The target is the FAD assembly factor SdhE from Pseudomonadota.

Target sequence: MVKGEGCEADRLRRLRWRCRRGLLELDLWLARFADNGLETLSDEERGNFEALLEEADADLLAWLEGRMPAPEDHAHMLGLIRTVG

Starting binder sequence: SVVNEAFRFFRENVERLSYDELLKRIYKYLKKNGSPYLFEMVKSRLQSSYKYFIEYKASEAAAAQ

The predicted pose of the binder on its target:
């Protein structure tokens, strides 16, 4: 009971840090989402976001910039990142 | 890209260097390999990245109790 909210806050802090990839254009997309949208995700969506962050930086950026079609597994989450912020 | 190398350096060394030391080294790198104007363009993003890092470290310390 006492640790439930603390664990979620810690998970969000880890995710915000994971959003700083060290690539300027990508960091602009992800930092805006981390500030404005990350807290609104359901538990399922948060898991999908964590899986998305396992992808290569070049792929993430190409998908967000619309240079490549998004894979179906990531389409919803990429859509949220593009629209929130 | 000179700017991306600076962000990469920050990310790789934020655990072991102070914020002042990170900024000093990044400034020197950008001045030498680009221009001092590049530092002003990225400074706010380095500051916000460091804020996220500090928040992350605080959550790690709380979880260890």
């Amino acid at each position: 009971m006492v640790k439930g909210e603390g664990c979620e806050a810690d998970r969000l802090r880890r995710l915000r840090w994971r959003c700083r990839r060290g690539l300027l254009e990508l960091d602009l997309w992800l930092a805006r989402f981390a500030d404005n949208g990350l807290e609104t995700l359901s538990d399922e969506e948060r898991g999908n976001f964590e899986a998305l962050l396992e992808e290569a930086d070049a792929d993430l950026l190409a998908w967000l910039e619309g240079r490549m079609p998004a894979p179906e597994d990531h389409a919803h989450m990429l859509g949220l990142i593009r629209t929130v912020g | 890209s000179v700017v991306n190398e600076a962000f990469r350096f920050f990310r790789e060394n934020v655990e072991r260097l102070s914020y002042d030391e990170l900024l000093k080294r990044i400034y020197k790198y950008l001045k030498k390999n680009g221009s001092p104007y590049l530092f002003e363009m990225v400074k706010s993003r380095l500051q916000s990245s460091y804020k996220y890092f500090i928040e992350y470290k605080a959550s790690e310390a709380a979880a260890a109790q």

All structures and binding effects described here were computed rather than measured, and would need confirming by experiment.

## Trial 1

Arg8→Leu/Phe10→His changed the first helix of the starting binder, which could not be placed reliably on the target, so neither residue had known partners. The variant's predicted affinity for the target decreased. Its position was equally uncertain, leaving no contacts to explain the drop.

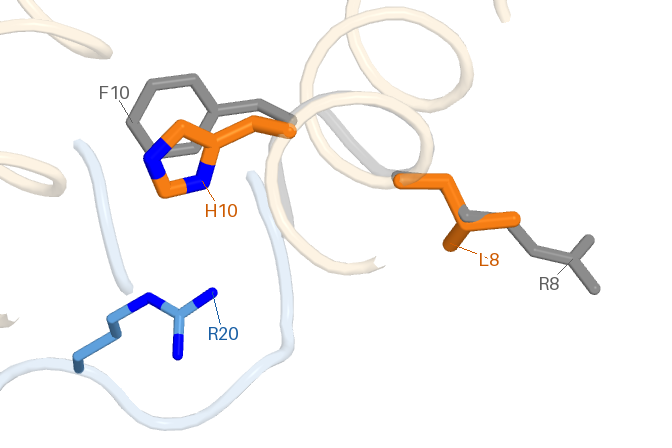
Arg8→Leu/Phe10→His near target Arg20, with the old binder laid onto the new pose, old side chains in gray, new ones in orange and target residues in blue. Only one of the repeated predictions is pictured each time, with dashes for its possible hydrogen bonds; the text goes by what most predictions agree on, which may be fewer bonds.

## Trial 2

Phe53→Leu/Glu55→Arg shrank an aromatic residue and reversed a charge in the binder's third helix, neither with established contacts. As modeled, the pair appeared to impair binding. No dependable binding mode emerged, and the two effects could not be separated.

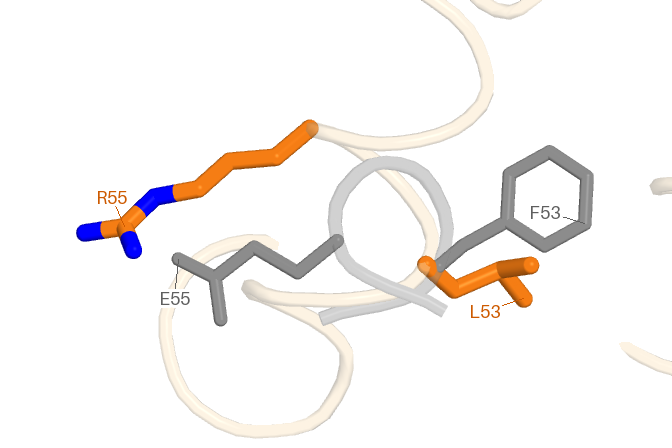
Phe53→Leu/Glu55→Arg, with the old binder laid onto the new pose and no target residue close enough to draw.

## Trial 3

Ser48→Asn replaced a small hydroxyl side chain in the third helix, its partners unknown, with a longer amide. In its presence, predicted binding was diminished. The complex remained too uncertain to show why.

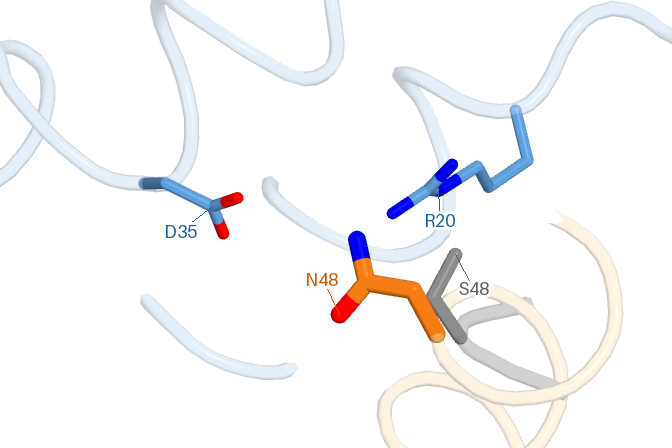
Ser48→Asn with target Arg20 and Asp35.

## Trial 4

Phe10→Met exchanged a ring in the binder's first helix, again without defined contacts, for a flexible hydrophobic chain. The prediction was a worse binder, still with no settled position. Histidine and methionine both lack the bulk of phenylalanine, which may have supported the binder's own fold.

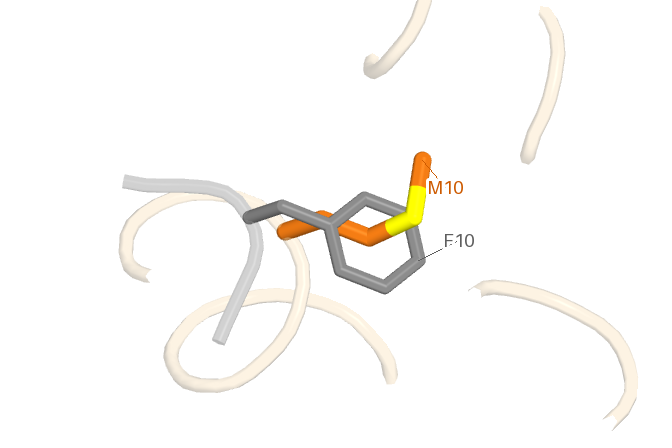
Phe10→Met, with the old binder laid onto the new pose and no target residue within drawing range.

## Trial 5

Asn4→Trp put a large aromatic group near the binder's N-terminus, where the asparagine had no assignable partner. The variant's computed affinity fell. The added hydrophobic surface did not bring a reliable docking position.

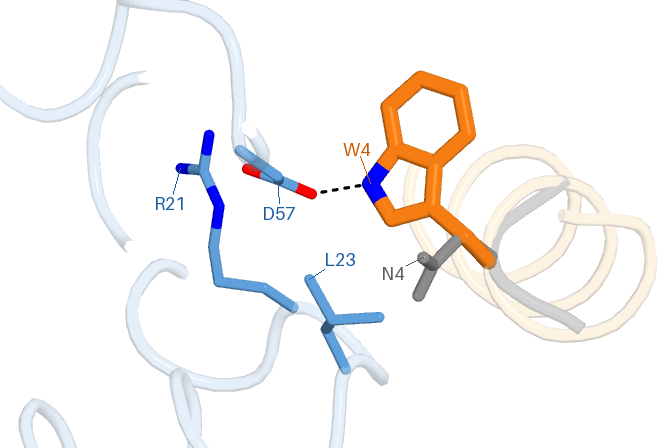
Asn4→Trp with target Arg21, Leu23 and Asp57, the old binder laid onto the new pose.

## Trial 6

Glu55→Arg tested the third-helix charge reversal alone, with the glutamate's contacts still undefined. In the model it appeared to impair binding. The arrangement stayed unresolved, although extra positive charge could plausibly be unwelcome on a target with such an arginine-rich stretch.

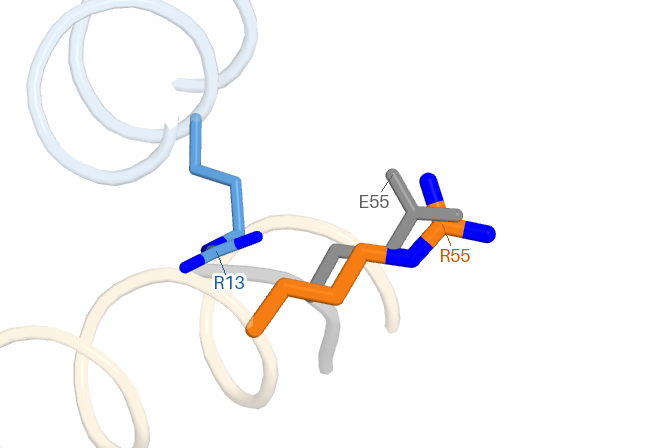
Glu55→Arg with target Arg13.

## Trial 7

Phe53→Val swapped a third-helix ring with no known partners for a small, branched side chain. With valine present, predicted binding was diminished and the placement remained unreliable. Both leucine and valine gave up aromatic surface here, a possible cost common to the two trials.

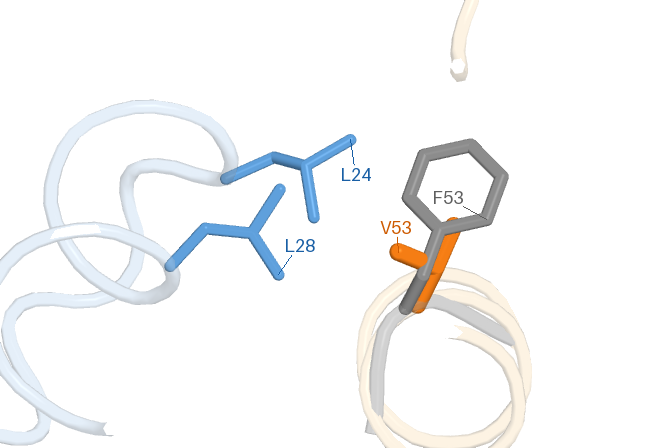
Phe53→Val with target Leu24 and Leu28, the old binder laid onto the new pose.

## Trial 8

Ser59→Ala removed a hydroxyl, with no established contacts, from late in the binder's third helix. The prediction was a far better binder, and this became the best design so far.

The binder now had a well-defined position, with Ala59 resting against Asp10 and Arg13 in a target helix. Alanine favors helices more than serine does and is cheaper to bury, so it may have steadied this end of the binder while fitting closely against the target.

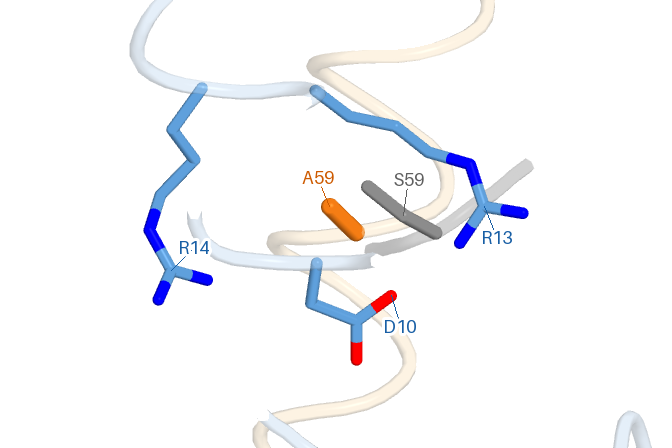
Ser59→Ala with target Asp10, Arg13 and Arg14.

## Trial 9

Phe7→Leu altered a first-helix residue that lay against the target's Gly22 and Leu24. The variant's predicted affinity increased, and the mutation was carried forward alongside Ala59.

Leu7 kept the same partners, while binder Ala59 lost touch with target Arg13. The contacts alone did not account for the gain, but a smaller aliphatic side chain may have sat more comfortably against the glycine's exposed backbone.

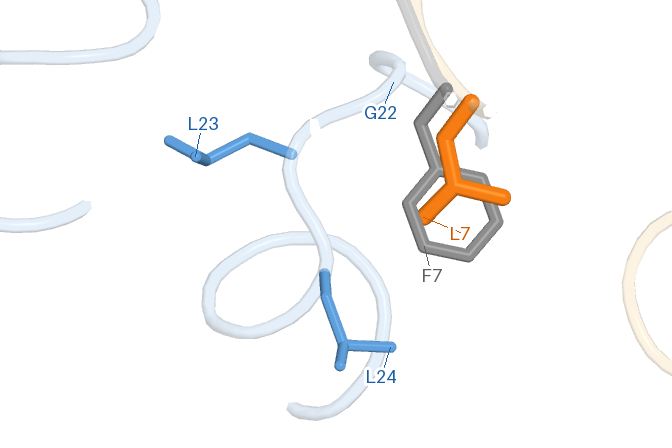
Phe7→Leu with target Gly22, Leu23 and Leu24.

## Trial 10

Arg45→Ser/Tyr56→Gln changed two third-helix residues. Binder Arg45 had leaned on the target's Leu24 and Leu28 and hydrogen-bonded through its own backbone to Arg20, while Tyr56 had covered the target's Arg14 and Trp17. As modeled, the pair appeared to impair binding severely.

The binder no longer docked reliably. Both mutations stripped away packing surface, a likely cause, though neither could be blamed individually.

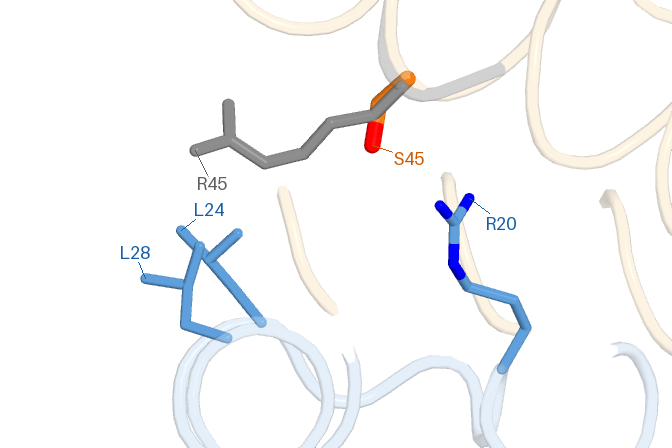
Arg45→Ser with target Arg20, Leu24 and Leu28, the variant laid onto the earlier design's pose.

## Trial 11

Asn4→Phe/Tyr52→Trp enlarged residues in the first and third helices. Binder Asn4 had touched target Leu23 and hydrogen-bonded to Glu25 and the Leu24 backbone. Binder Tyr52 had lain against the target's Arg16, Trp17 and Arg20, with a hydrogen bond to Asp35. In the presence of both mutations, predicted binding was greatly diminished.

The defined binding mode disappeared. Phenylalanine could not supply the amide's hydrogen bonds, and tryptophan may have crowded its site; either or both could have been responsible.

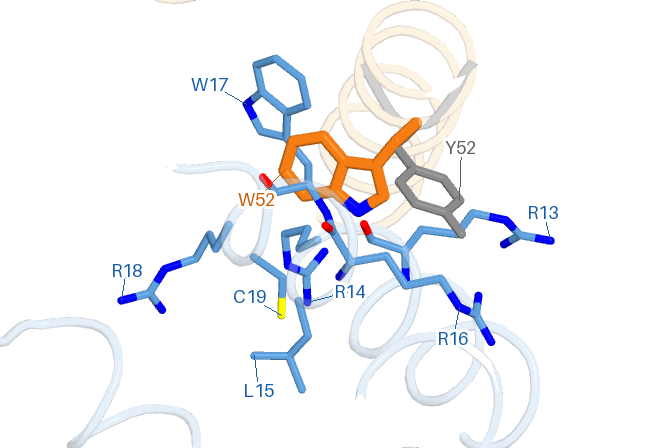
Tyr52→Trp with target residues Arg13 through Cys19, the variant laid onto the earlier design's pose.

## Trial 12

Arg11→Ala truncated a first-helix side chain that had run along target Arg21 and hydrogen-bonded to the backbone of Arg20. The prediction was a far worse binder, with no dependable position on the target. The arginine's reach and hydrogen-bond donors had probably helped secure the first helix to this target loop.

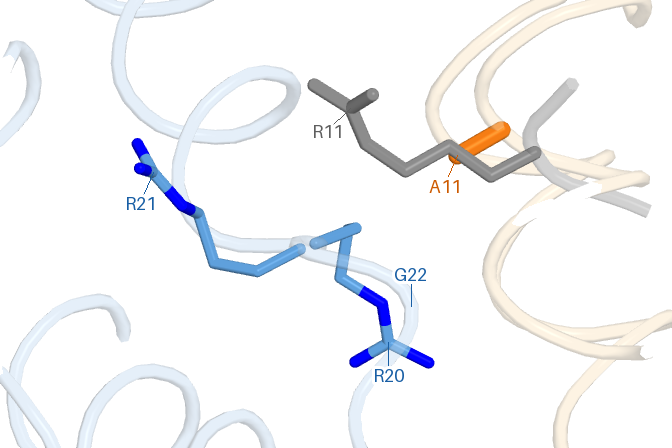
Arg11→Ala with target Arg20, Arg21 and Gly22.

## Trial 13

Asn4→Asp/Arg45→His changed the two binder residues flanking target Leu24. Asn4 had engaged the target's Leu23, Glu25 and Leu24 backbone, and Arg45 its Arg20, Leu24 and Leu28. The variant's computed affinity increased, making it the best design so far.

Asp4 kept the Leu23 contact and the bond to the Leu24 backbone, but not the bond to Glu25. His45 settled against the target's Arg20, Leu24 and Asp27, hydrogen-bonding to Asp27. Elsewhere, binder Val3, Ser49 and Ala59 gained contact with target Leu24, Arg20 and Arg13, respectively. Both mutations made the binder less positive, which may have suited this basic surface, but their shares were not separated.

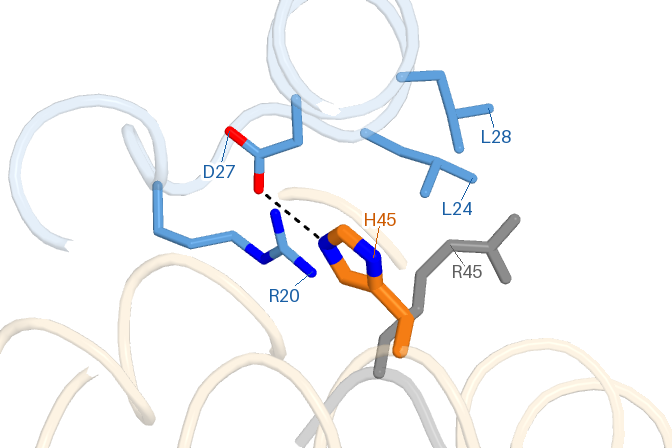
Arg45→His with target Arg20, Leu24, Asp27 and Leu28.

## Trial 14

Ser49→Met replaced a third-helix serine that had both touched and hydrogen-bonded to target Arg20. In the model it appeared to impair binding.

Met49 still touched Arg20, but the hydrogen bond was gone. Binder His45 also lost contact with Arg20, while binder Arg11 reached target Trp17. A bulky nonpolar side chain was probably a poor substitute for a small hydroxyl beside the charged arginine.

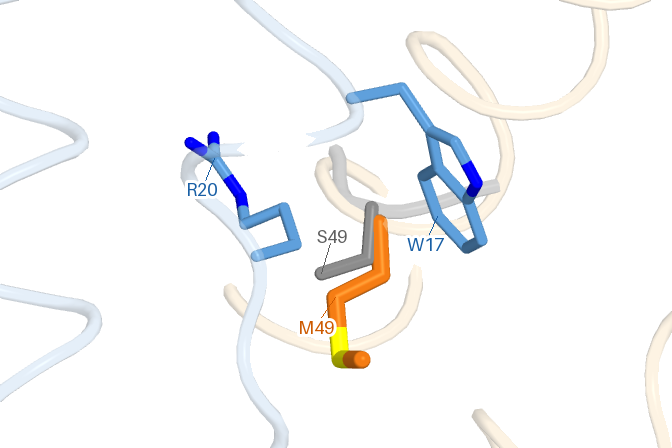
Ser49→Met with target Trp17 and Arg20.

## Trial 15

Tyr52→Asp removed the third-helix ring that had contacted the target's Arg16, Trp17, Arg20 and Asp35. With aspartate present, predicted binding was enhanced, and the mutation was kept.

Asp52 formed a salt bridge with target Arg20, and binder Glu55 gained one with target Arg13. Binder His45 no longer touched Arg20, and Ser49 lost its hydrogen bond to it. Charge pairing apparently outweighed these losses and the tyrosine's broad packing. The Glu55 bridge also offered a possible reason why arginine had fared poorly at that position.

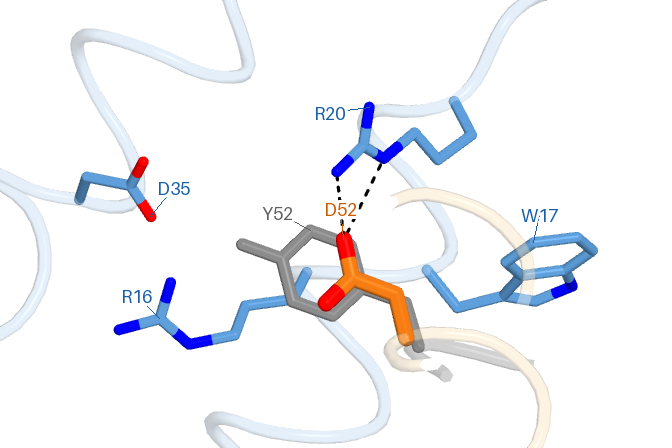
Tyr52→Asp with target Arg16, Trp17, Arg20 and Asp35.

## Trial 16

Asp4→Asn restored the original first-helix residue where aspartate had touched target Leu23 and hydrogen-bonded to the Leu24 backbone. The prediction was essentially no change in binding, and Asp4 stayed.

Asparagine made the same contacts, suggesting that size and hydrogen bonding mattered more here than charge. It also pointed to His45 as the likelier source of the gain in trial 13, although the background had since changed.

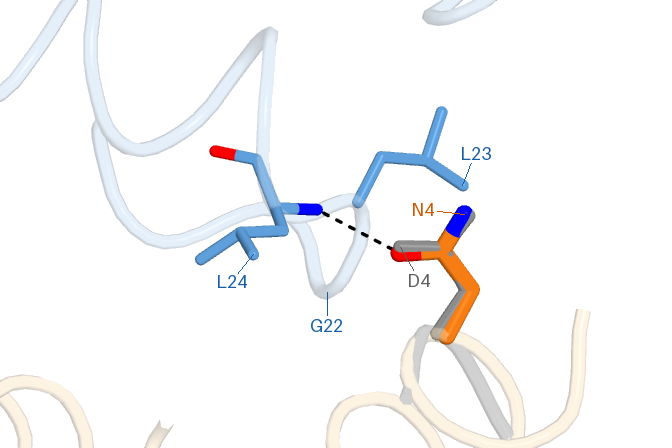
Asp4→Asn with target Gly22, Leu23 and Leu24.

## Trial 17

Leu7→Ile moved the branch point of the first-helix side chain resting on the target's Gly22 and Leu24. The variant's predicted affinity was roughly maintained, and Leu7 was retained.

Ile7 kept both partners. Binder Arg8 gained a backbone-to-backbone hydrogen bond with target Gly22, and binder Arg11 touched target Arg20, without evident benefit. The site seemed to accept either aliphatic shape.

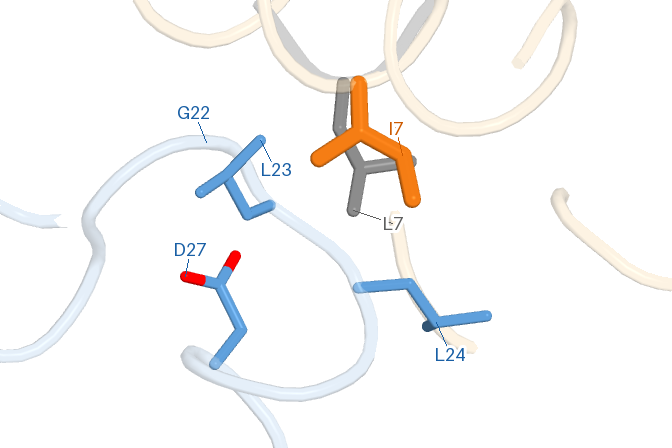
Leu7→Ile with target Gly22, Leu23, Leu24 and Asp27.

## Trial 18

Arg11→Ala was repeated on the best design so far, where this binder arginine only lay against target Arg21. As modeled, it appeared to impair binding, and Arg11 stayed.

Ala11 made no persistent contact with the target. The penalty was milder than in trial 12, perhaps because the arginine now contributed less and the other contacts could hold the binder in place.

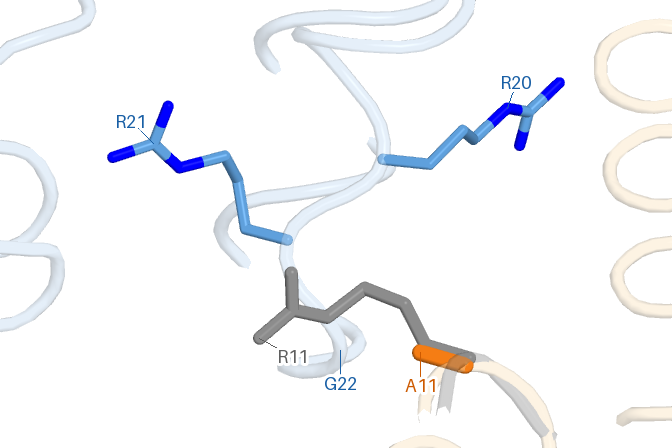
Arg11→Ala with target Arg20, Arg21 and Gly22.

## What the predictions favor

The best design overall came from trial 15 and carried Asn4→Asp/Phe7→Leu/Arg45→His/Tyr52→Asp/Ser59→Ala. It was predicted to bind far better than the start, through a well-defined interface.

Final binder sequence: SVVDEALRFFRENVERLSYDELLKRIYKYLKKNGSPYLFEMVKSHLQSSYKDFIEYKAAEAAAAQ

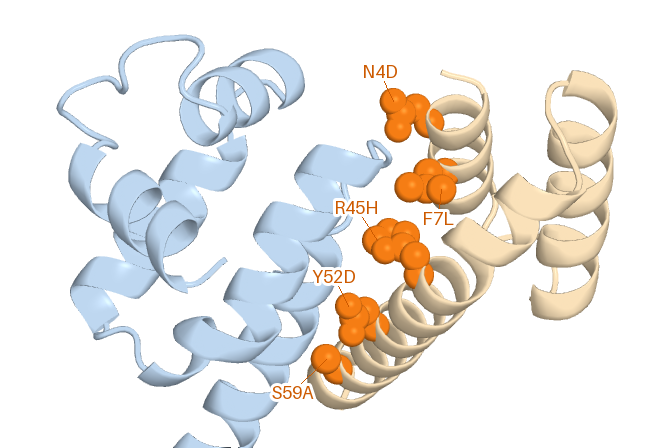
The whole final complex, with the target in pale blue, the binder in pale orange and side chains that differ from the start as orange spheres.

Along the target's loop from Arg20 to Leu23 and the adjoining Leu24, the predictions favored a small hydrogen-bonding residue, Asp or Asn, at binder position 4, Leu or Ile at 7, and the long arginine at 11. Binder Val3 and His45 completed the packing around target Leu24, with His45 also meeting Asp27.

The target's arginines favored small polar and acidic partners: binder Ser48, Ser49 and Asp52 around Arg20, and Glu55 opposite Arg13. Target Trp17 was covered by binder Val14, Phe53 and Tyr56, the last also reaching Arg14. Alanine at binder position 59, against target Asp10 and Arg13, gave the largest predicted gain.

The predictions argued against shortening Arg11 or putting methionine at 49. They also disfavored aromatic bulk at 4, asparagine at 48, smaller residues at 10 or 53 and a positive charge at 55, though that evidence came from uncertain complexes or paired mutations.